# Antibody Fv variants against the iron-only hydrogenase system regulator

The target is the iron-only hydrogenase system regulator from Thermotogae.

Target sequence: MENFYSINIVVGKRSESYDKVNEILHNFSKYIKLRVGYPIEEEDSAVIFILFKGNNDILGSFTGKLGQIKYVKVKSMLIKKEG

Starting Fv, with heavy chain (HC) and light chain (LC) each numbered sequentially: VH: EVQLQESGPSLVKPSQTLSLTCSVTGDSIEKYNSSWIRKFPGNKLEYMGYINYNGKIFYHPSLKSRISITRDTSKNQYYLQLNSVTTEDTATYYCASQGEEVWGAGTTVTVSS VL: DIVLTQSPATLSVTPGDSVSLSCRASQSVLKFLHWYQQKSHESPRLLIKYASKLMSGIPSRFSGSGSGTDFTLSINSVETEDFGMYFCQQSLTRHPTFGGGTKLEIK

Backbone model:
């Protein structure tokens, strides 16, 4: 059963962590339906907004992998059930 | 450089609780998922479970009724507790971190009368 | 659970041979397939992440390929230090699973 989730990612120390974040996003691209990024260059940071479609297990895997990256914080919210 | 080391008993009697500690140096356990993996005689590996960077816990379904993974961030340690052990729980137990890029040396636990 | 089937179970070779080890998944794991080496009396060592990403410090004679359900670890010109167990692991789901392993041994 697949659902839609909104996912907010705060990337601190963007110069050090952004490549690892992009690697994870690339590997989960099948589940990412929308991606919008906004750099905050004066703070060496970024925010990323994602519309994610998947089951709860895949969501947990995605957010868990992102959260292992130094200076990265992730929050997700269920926004729509499919079915 | 992150280093992990397992500690605990090498022999546990059936029906008792197996308790292991993973001591971590070089970075905070709050930054990473912290996992337990075991290797049975015969070279089978089982991912037992992990505690997420934010404290959320995930267990292998077959162990869910008797496993507990906890952490103490002030000591930079995390723990495995496995209740009601049988001889089938005899294995080498590893702690691992950073997406299993870093492993402890492992500790062999024998469950025997 | 996603079952990973490794073949062959044992591979006997002479140093200098080139070999390929297979891992097949019961359903697609995309590129979330990782390869570990474990020598006697040592902990597992991550060789390759995401099917083909060679980890830092791992000799270039190791390579990985595949996606979906079929994956291969290749070792060009096996050295004596390479003998041991090789495991694949999937991490697509929150319940990662390992393959049964391939033993690489000296002929």
């Amino acid at each position: 059963m697949e659902n839609f989730y909104s996912i907010n990612i705060v990337v601190g120390k963007r110069s050090e962590s952004y490549d690892k974040v992009n690697e994870i996003l690339h590997n989960f691209s099948k589940y990412i339906k929308l991606r919008v990024g906004y750099p905050i260059e004066e703070e060496d940071s970024a925010v990323i907004f994602i519309l994610f479609k998947g089951n709860n297990d895949i969501l947990g895997s995605f957010t868990g992998k992102l959260g292992q990256i130094k200076y990265v914080k992730v929050k997700s919210m269920l926004i729509k059930k499919e079915g | 450089e992150v280093q992990l080391q397992e500690s605990g008993p090498s022999l546990v009697k059936p029906s008792q609780t197996l308790s292991l500690t993973c001591s971590v140096t070089g970075d905070s356990i709050e930054k990473y998922n912290s996992s337990w993996i075991r290797k049975f005689p015969g070279n089978k590996l089982e991912y037992m479970g992990y505690i997420n960077y934010n404290g959320k816990i995930f267990y292998h379904p077959s162990l869910k009724s008797r496993i507990s993974i906890t952490r103490d961030t002030s000591k930079n340690q995390y723990y495995l507790q496995l209740n009601s052990v049988t001889t089938e729980d005899t294995a080498t137990y590893y702690c691992a971190s950073q997406g299993e890029e870093v492993w402890g040396a492992g500790t062999t636990v024998t469950v025997s009368s | 659970d996603i079952v990973l089937t490794q073949s062959p179970a044992t591979l006997s070779v002479t140093p200098g041979d080139s070999v390929s080890l297979s891992c097949r998944a019961s359903q697609s794991v995309l590129k979330f397939l990782h390869w570990y080496q474990q020598k006697s009396h040592e902990s597992p060592r991550l060789l390759i992440k995401y099917a083909s990403k060679l980890m830092s410090g791992i000799p270039s004679r190791f390579s990985g390929s595949g996606s979906g359900t079929d994956f291969t670890l290749s070792i060009n010109s096996v050295e004596t230090e390479d003998f041991g167990m090789y495991f694949c692991q999937q991490s697509l789901t929150r319940h990662p699973t390992f393959g049964g392993g391939t033993k690489l041994e000296i002929k």

All structures and binding outcomes are predictions from modeled complexes, not measurements.

## 1. HC Y53G/G99K

HC Y53G/G99K is predicted to diminish binding relative to the start, which remains the working design. HC Y53 in CDR-H2 rests against target G67, and HC G99 in CDR-H3 grazes target Q68. The variant has no reliable placement, so the lost ring and the added lysine are both plausible causes.

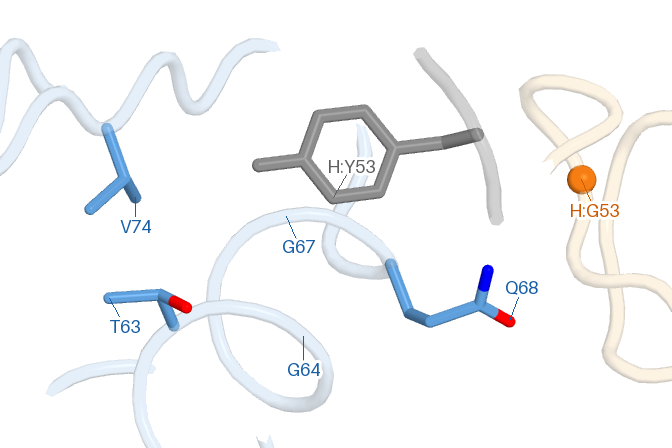
HC Y53G near target G67 and Q68, with the old side chain gray, the new residue orange and target residues blue. Throughout, dashed lines are the polar contacts of just the one model drawn; only those that persist from model to model count as bonds in the text.

## 2. HC G99Q/LC T93N

Predicted binding is weaker with HC G99Q/LC T93N. The swaps enlarge the glycine beside target Q68 and replace the CDR-L3 threonine lying against target D57. No dependable binding geometry emerges, and neither swap can be singled out.

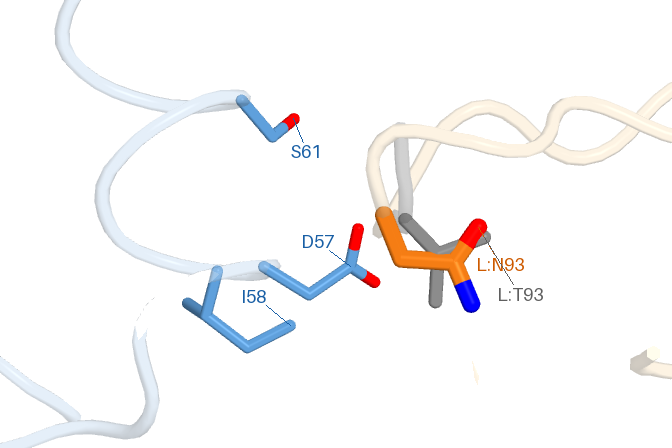
LC T93N, overlaid on the earlier design's pose, near target D57, I58 and S61.

## 3. LC Y50N/R94H

LC Y50N/R94H is disfavored by the calculation. LC Y50 in CDR-L2 covers target E23 and N27, while LC R94 in CDR-L3 forms a salt bridge with target D57 and touches G60 and S61. The new contacts are uncertain, but asparagine offers less packing surface than tyrosine, and histidine is mostly uncharged.

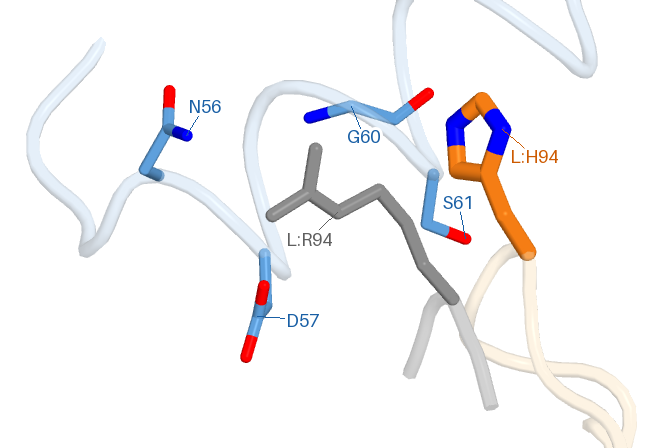
LC R94H near target D57, G60 and S61.

## 4. LC R94W/P96S

LC R94W/P96S is expected to reduce affinity. A bulky neutral ring replaces the arginine paired with target D57. LC P96 has no persistent target contact but may shape CDR-L3. Either change could matter, as the variant cannot be placed reliably.

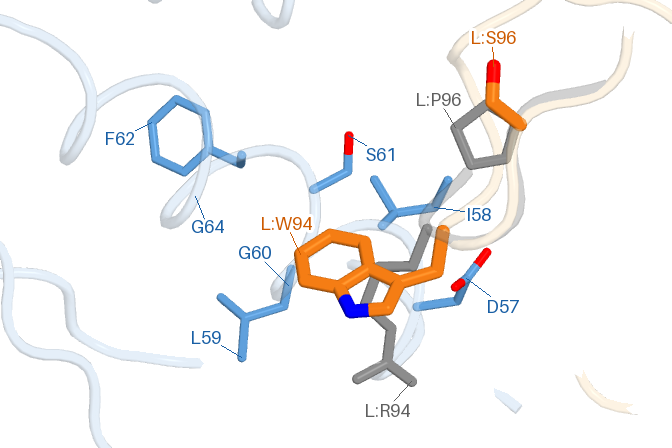
LC R94W/P96S, overlaid on the earlier design's pose, near target D57, G60 and S61.

## 5. LC K53H

The single swap LC K53H is predicted to be deleterious. LC K53 in CDR-L2 forms a salt bridge with target E23. Although the variant's pose is uncertain, a shorter, largely neutral histidine probably cannot sustain that pairing.

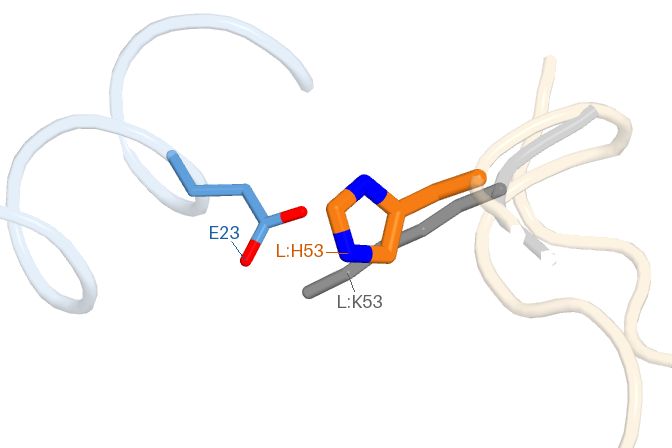
LC K53H near target E23.

## 6. LC L92G

With LC L92G, predicted binding is far weaker. This CDR-L3 leucine sits against target I58, and its backbone hydrogen-bonds to target S61. The variant finds no clear pose. Glycine removes the hydrophobic side chain and may also loosen the backbone that makes the bond.

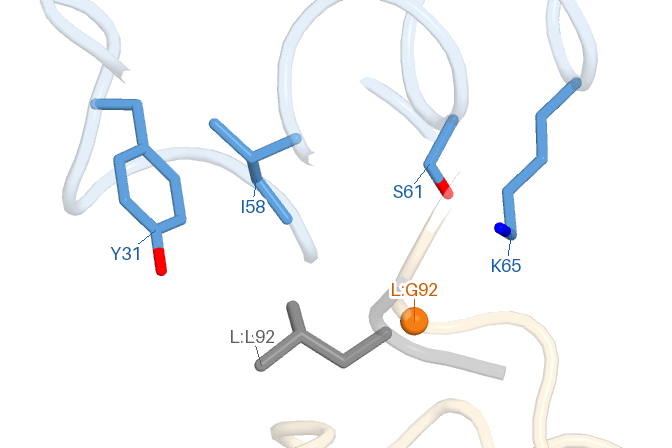
LC L92G near target Y31, I58 and S61.

## 7. LC L30N/K31S

LC L30N/K31S is predicted to boost binding and becomes the working design. In CDR-L1, LC L30 lies against target K30 and Y31, whereas asparagine hydrogen-bonds to that tyrosine. LC position 31 only brushes target N27 before and after, and framework residue LC K49 gains a salt bridge with target E23. Small polar residues may suit this polar patch, though neither swap is tested alone.

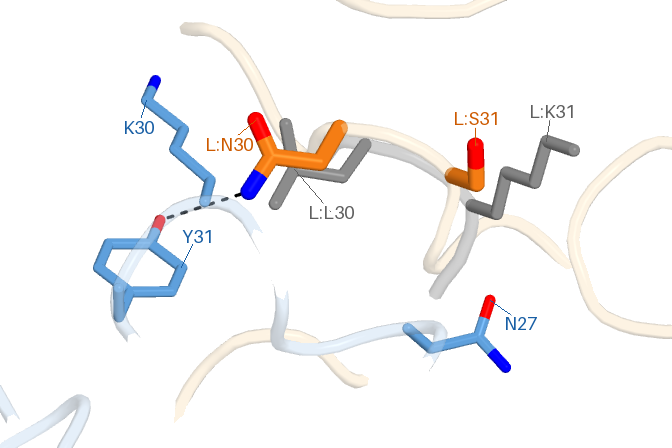
LC L30N/K31S near target N27, K30 and Y31.

## 8. HC K31Y

HC K31Y is expected to enhance affinity and is carried forward. The old and new CDR-H1 residues both contact target K70. Tyrosine probably relieves repulsion between the two lysines while giving the target side chain a flat surface to rest on.

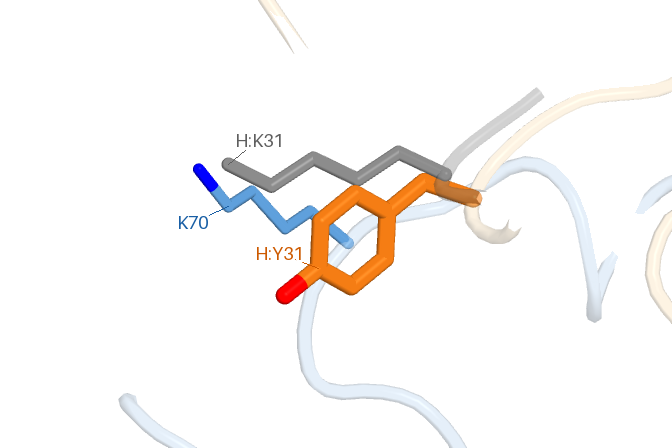
HC K31Y near target K70, with the old binder overlaid on the new pose.

## 9. HC Y53T/LC S31Q

HC Y53T/LC S31Q is predicted to be roughly neutral and is not retained. Threonine only skims target G67 and Q68, giving up the tyrosine's packing against G67. LC S31 now hydrogen-bonds to target N27 in the working design, and glutamine keeps such a bond while adding packing and a bond to that residue's backbone. The loss and gain may cancel.

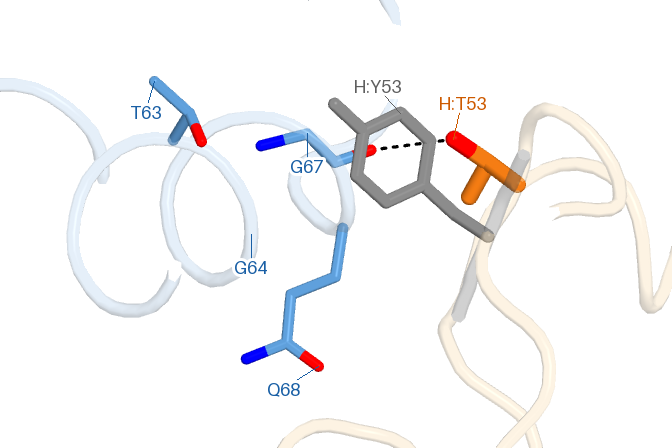
HC Y53T near target G64, G67 and Q68.

## 10. LC T93S/R94Y

The calculation strongly disfavors LC T93S/R94Y. Serine, lacking threonine's methyl group, makes only glancing contact with target D57 and S61. Tyrosine preserves the backbone hydrogen bond to target D57 and the packing against D57 and G60, but loses the salt bridge. A looser hold on this aspartate from both positions may explain the drop.

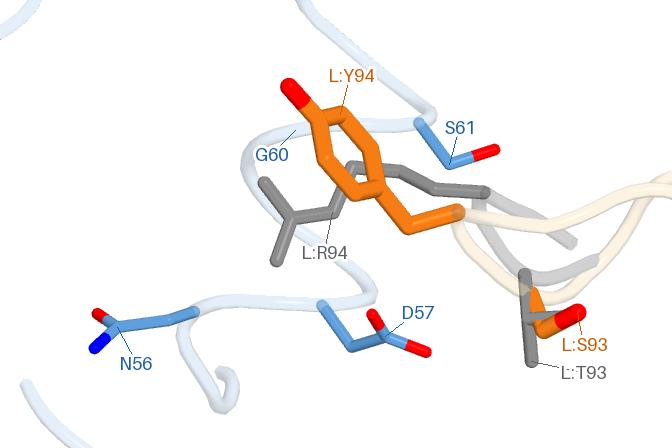
LC T93S/R94Y near target D57, G60 and S61.

## 11. HC D27Y

HC D27Y is predicted to diminish binding. The CDR-H1 aspartate forms a salt bridge with target K70, whereas tyrosine makes no lasting target contact. At target Q68, HC Y53 gains packing and HC G99 loses a backbone hydrogen bond. The missing charge pair is the simplest explanation.

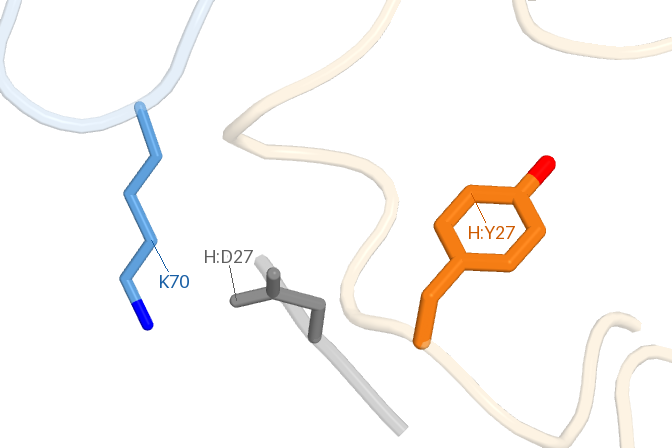
HC D27Y near target K70.

## 12. HC Y31E/LC Y50A

Predicted binding is much weaker for HC Y31E/LC Y50A. The swaps remove one ring from target K70 and another from target E23 and N27, and no trustworthy pose results. Glutamate could in principle pair with the lysine, but any such benefit appears outweighed, perhaps by the lost aromatic surface.

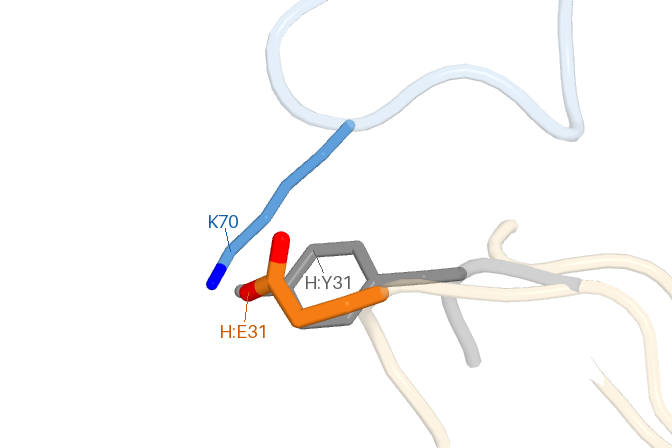
HC Y31E near target K70.

## 13. HC N33D

HC N33D leaves expected affinity about unchanged and is not adopted. Aspartate, similar in shape to asparagine, keeps this CDR-H1 position against target Q68. HC Y31 gains contact with target Y71, and HC Y53 with target V72 and K73, while HC G99 loses its backbone bond to target Q68. These shifts bring no clear net gain.

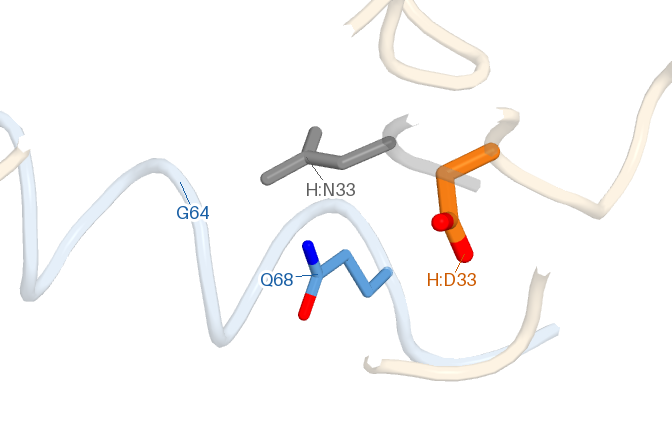
HC N33D near target G64 and Q68.

## 14. LC F32I/R94S

LC F32I/R94S is favored by the calculation and becomes the working design. Isoleucine in CDR-L1 keeps phenylalanine's contacts with target N27 and F28 but not K65. Serine gives up the salt bridge to target D57 and instead hydrogen-bonds to its side chain and to the target backbone at D57 and S61. The two main chains also bond there.

Elsewhere, LC S91 gains a hydrogen bond to target K65. At target Q68, a backbone bond from HC N33 replaces that from HC G99, and HC Y53 adds packing. The small serine may let CDR-L3 seat more closely, although its effect is not isolated.

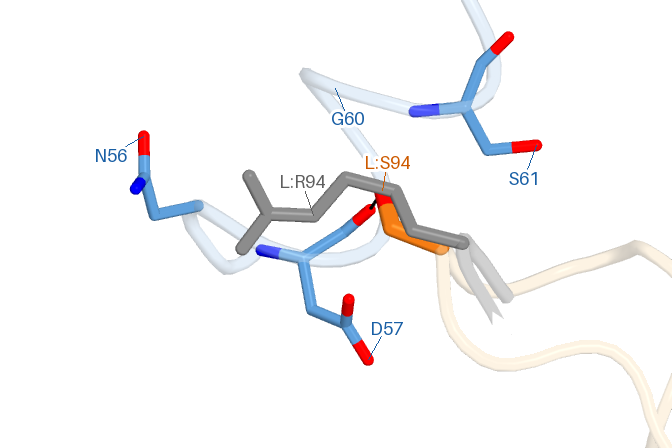
LC R94S near target D57, G60 and S61.

## 15. LC I32F/T93N

LC I32F/T93N is expected to reduce affinity sharply. The restored phenylalanine regains target K65, but asparagine sits only loosely by target D57, I58 and S61. The recently gained contacts of HC N33 and Y53 with target Q68, and of LC S91 with target K65, disappear, while HC Y32 and G99 engage target Q68. Lost threonine packing, the larger ring, or both may shift the interface.

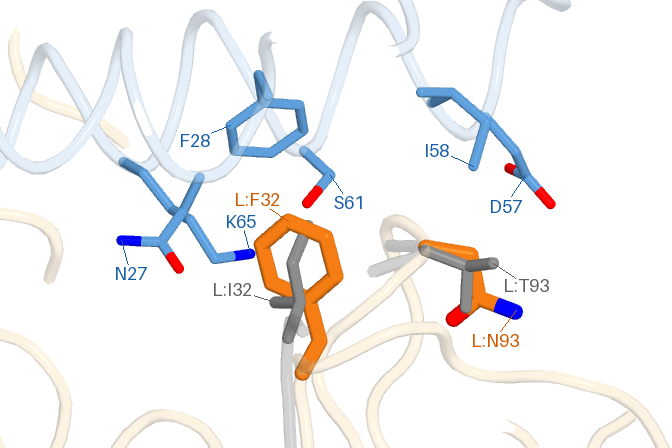
LC I32F/T93N near target N27, F28, D57 and K65.

## 16. HC N33L/LC Y50L

HC N33L/LC Y50L is predicted to be highly deleterious. HC L33 hardly reaches target Q68, losing the asparagine's packing and backbone bond, while LC L50 still contacts target E23 and N27. HC Y53 also loses target Q68, and LC S94 its bond to the backbone of target S61, suggesting a disturbance across both chains.

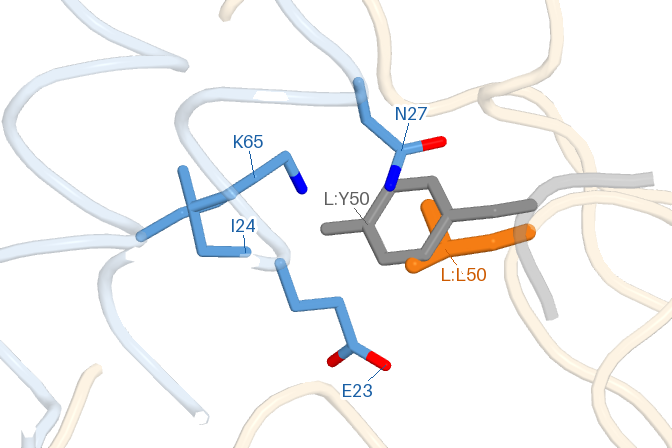
LC Y50L near target E23 and N27.

## Final design and what the predictions favor

The best design comes from variant 14 and carries HC K31Y and LC L30N/K31S/F32I/R94S. Its predicted binding is far stronger than that of the start, and its interface is modeled with confidence.

Final sequence: VH: EVQLQESGPSLVKPSQTLSLTCSVTGDSIEYYNSSWIRKFPGNKLEYMGYINYNGKIFYHPSLKSRISITRDTSKNQYYLQLNSVTTEDTATYYCASQGEEVWGAGTTVTVSS VL: DIVLTQSPATLSVTPGDSVSLSCRASQSVNSILHWYQQKSHESPRLLIKYASKLMSGIPSRFSGSGSGTDFTLSINSVETEDFGMYFCQQSLTSHPTFGGGTKLEIK

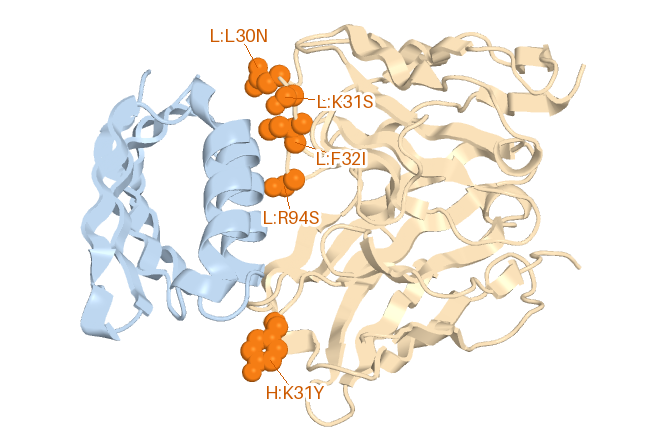
The final complex, with the target pale blue, the binder pale orange and side chains that differ from the start as orange spheres.

Around target D57, I58 and S61, the predictions favor a hydrophobic LC L92, threonine at LC 93 and a small hydrogen-bonding serine at LC 94, where a salt bridge is dispensable. Along target N27, F28 and Y31, they favor polar LC N30 and S31 beside aliphatic LC I32. Target E23 is best met by positive LC K49 and K53 together with aromatic LC Y50.

On the heavy chain, the predictions favor acidic HC D27 and aromatic HC Y31 at target K70. Target Q68 accepts asparagine or aspartate at HC 33, with HC Y53 covering target G64, G67 and Q68.

Single swaps argue against lysine at HC 31, glycine at LC 92 and loss of the charge at HC 27 or LC 53. Larger residues at HC 99, rings at LC 94, leucine at HC 33 and replacements of LC Y50 or T93 also appear disfavored, though that evidence comes only from paired swaps.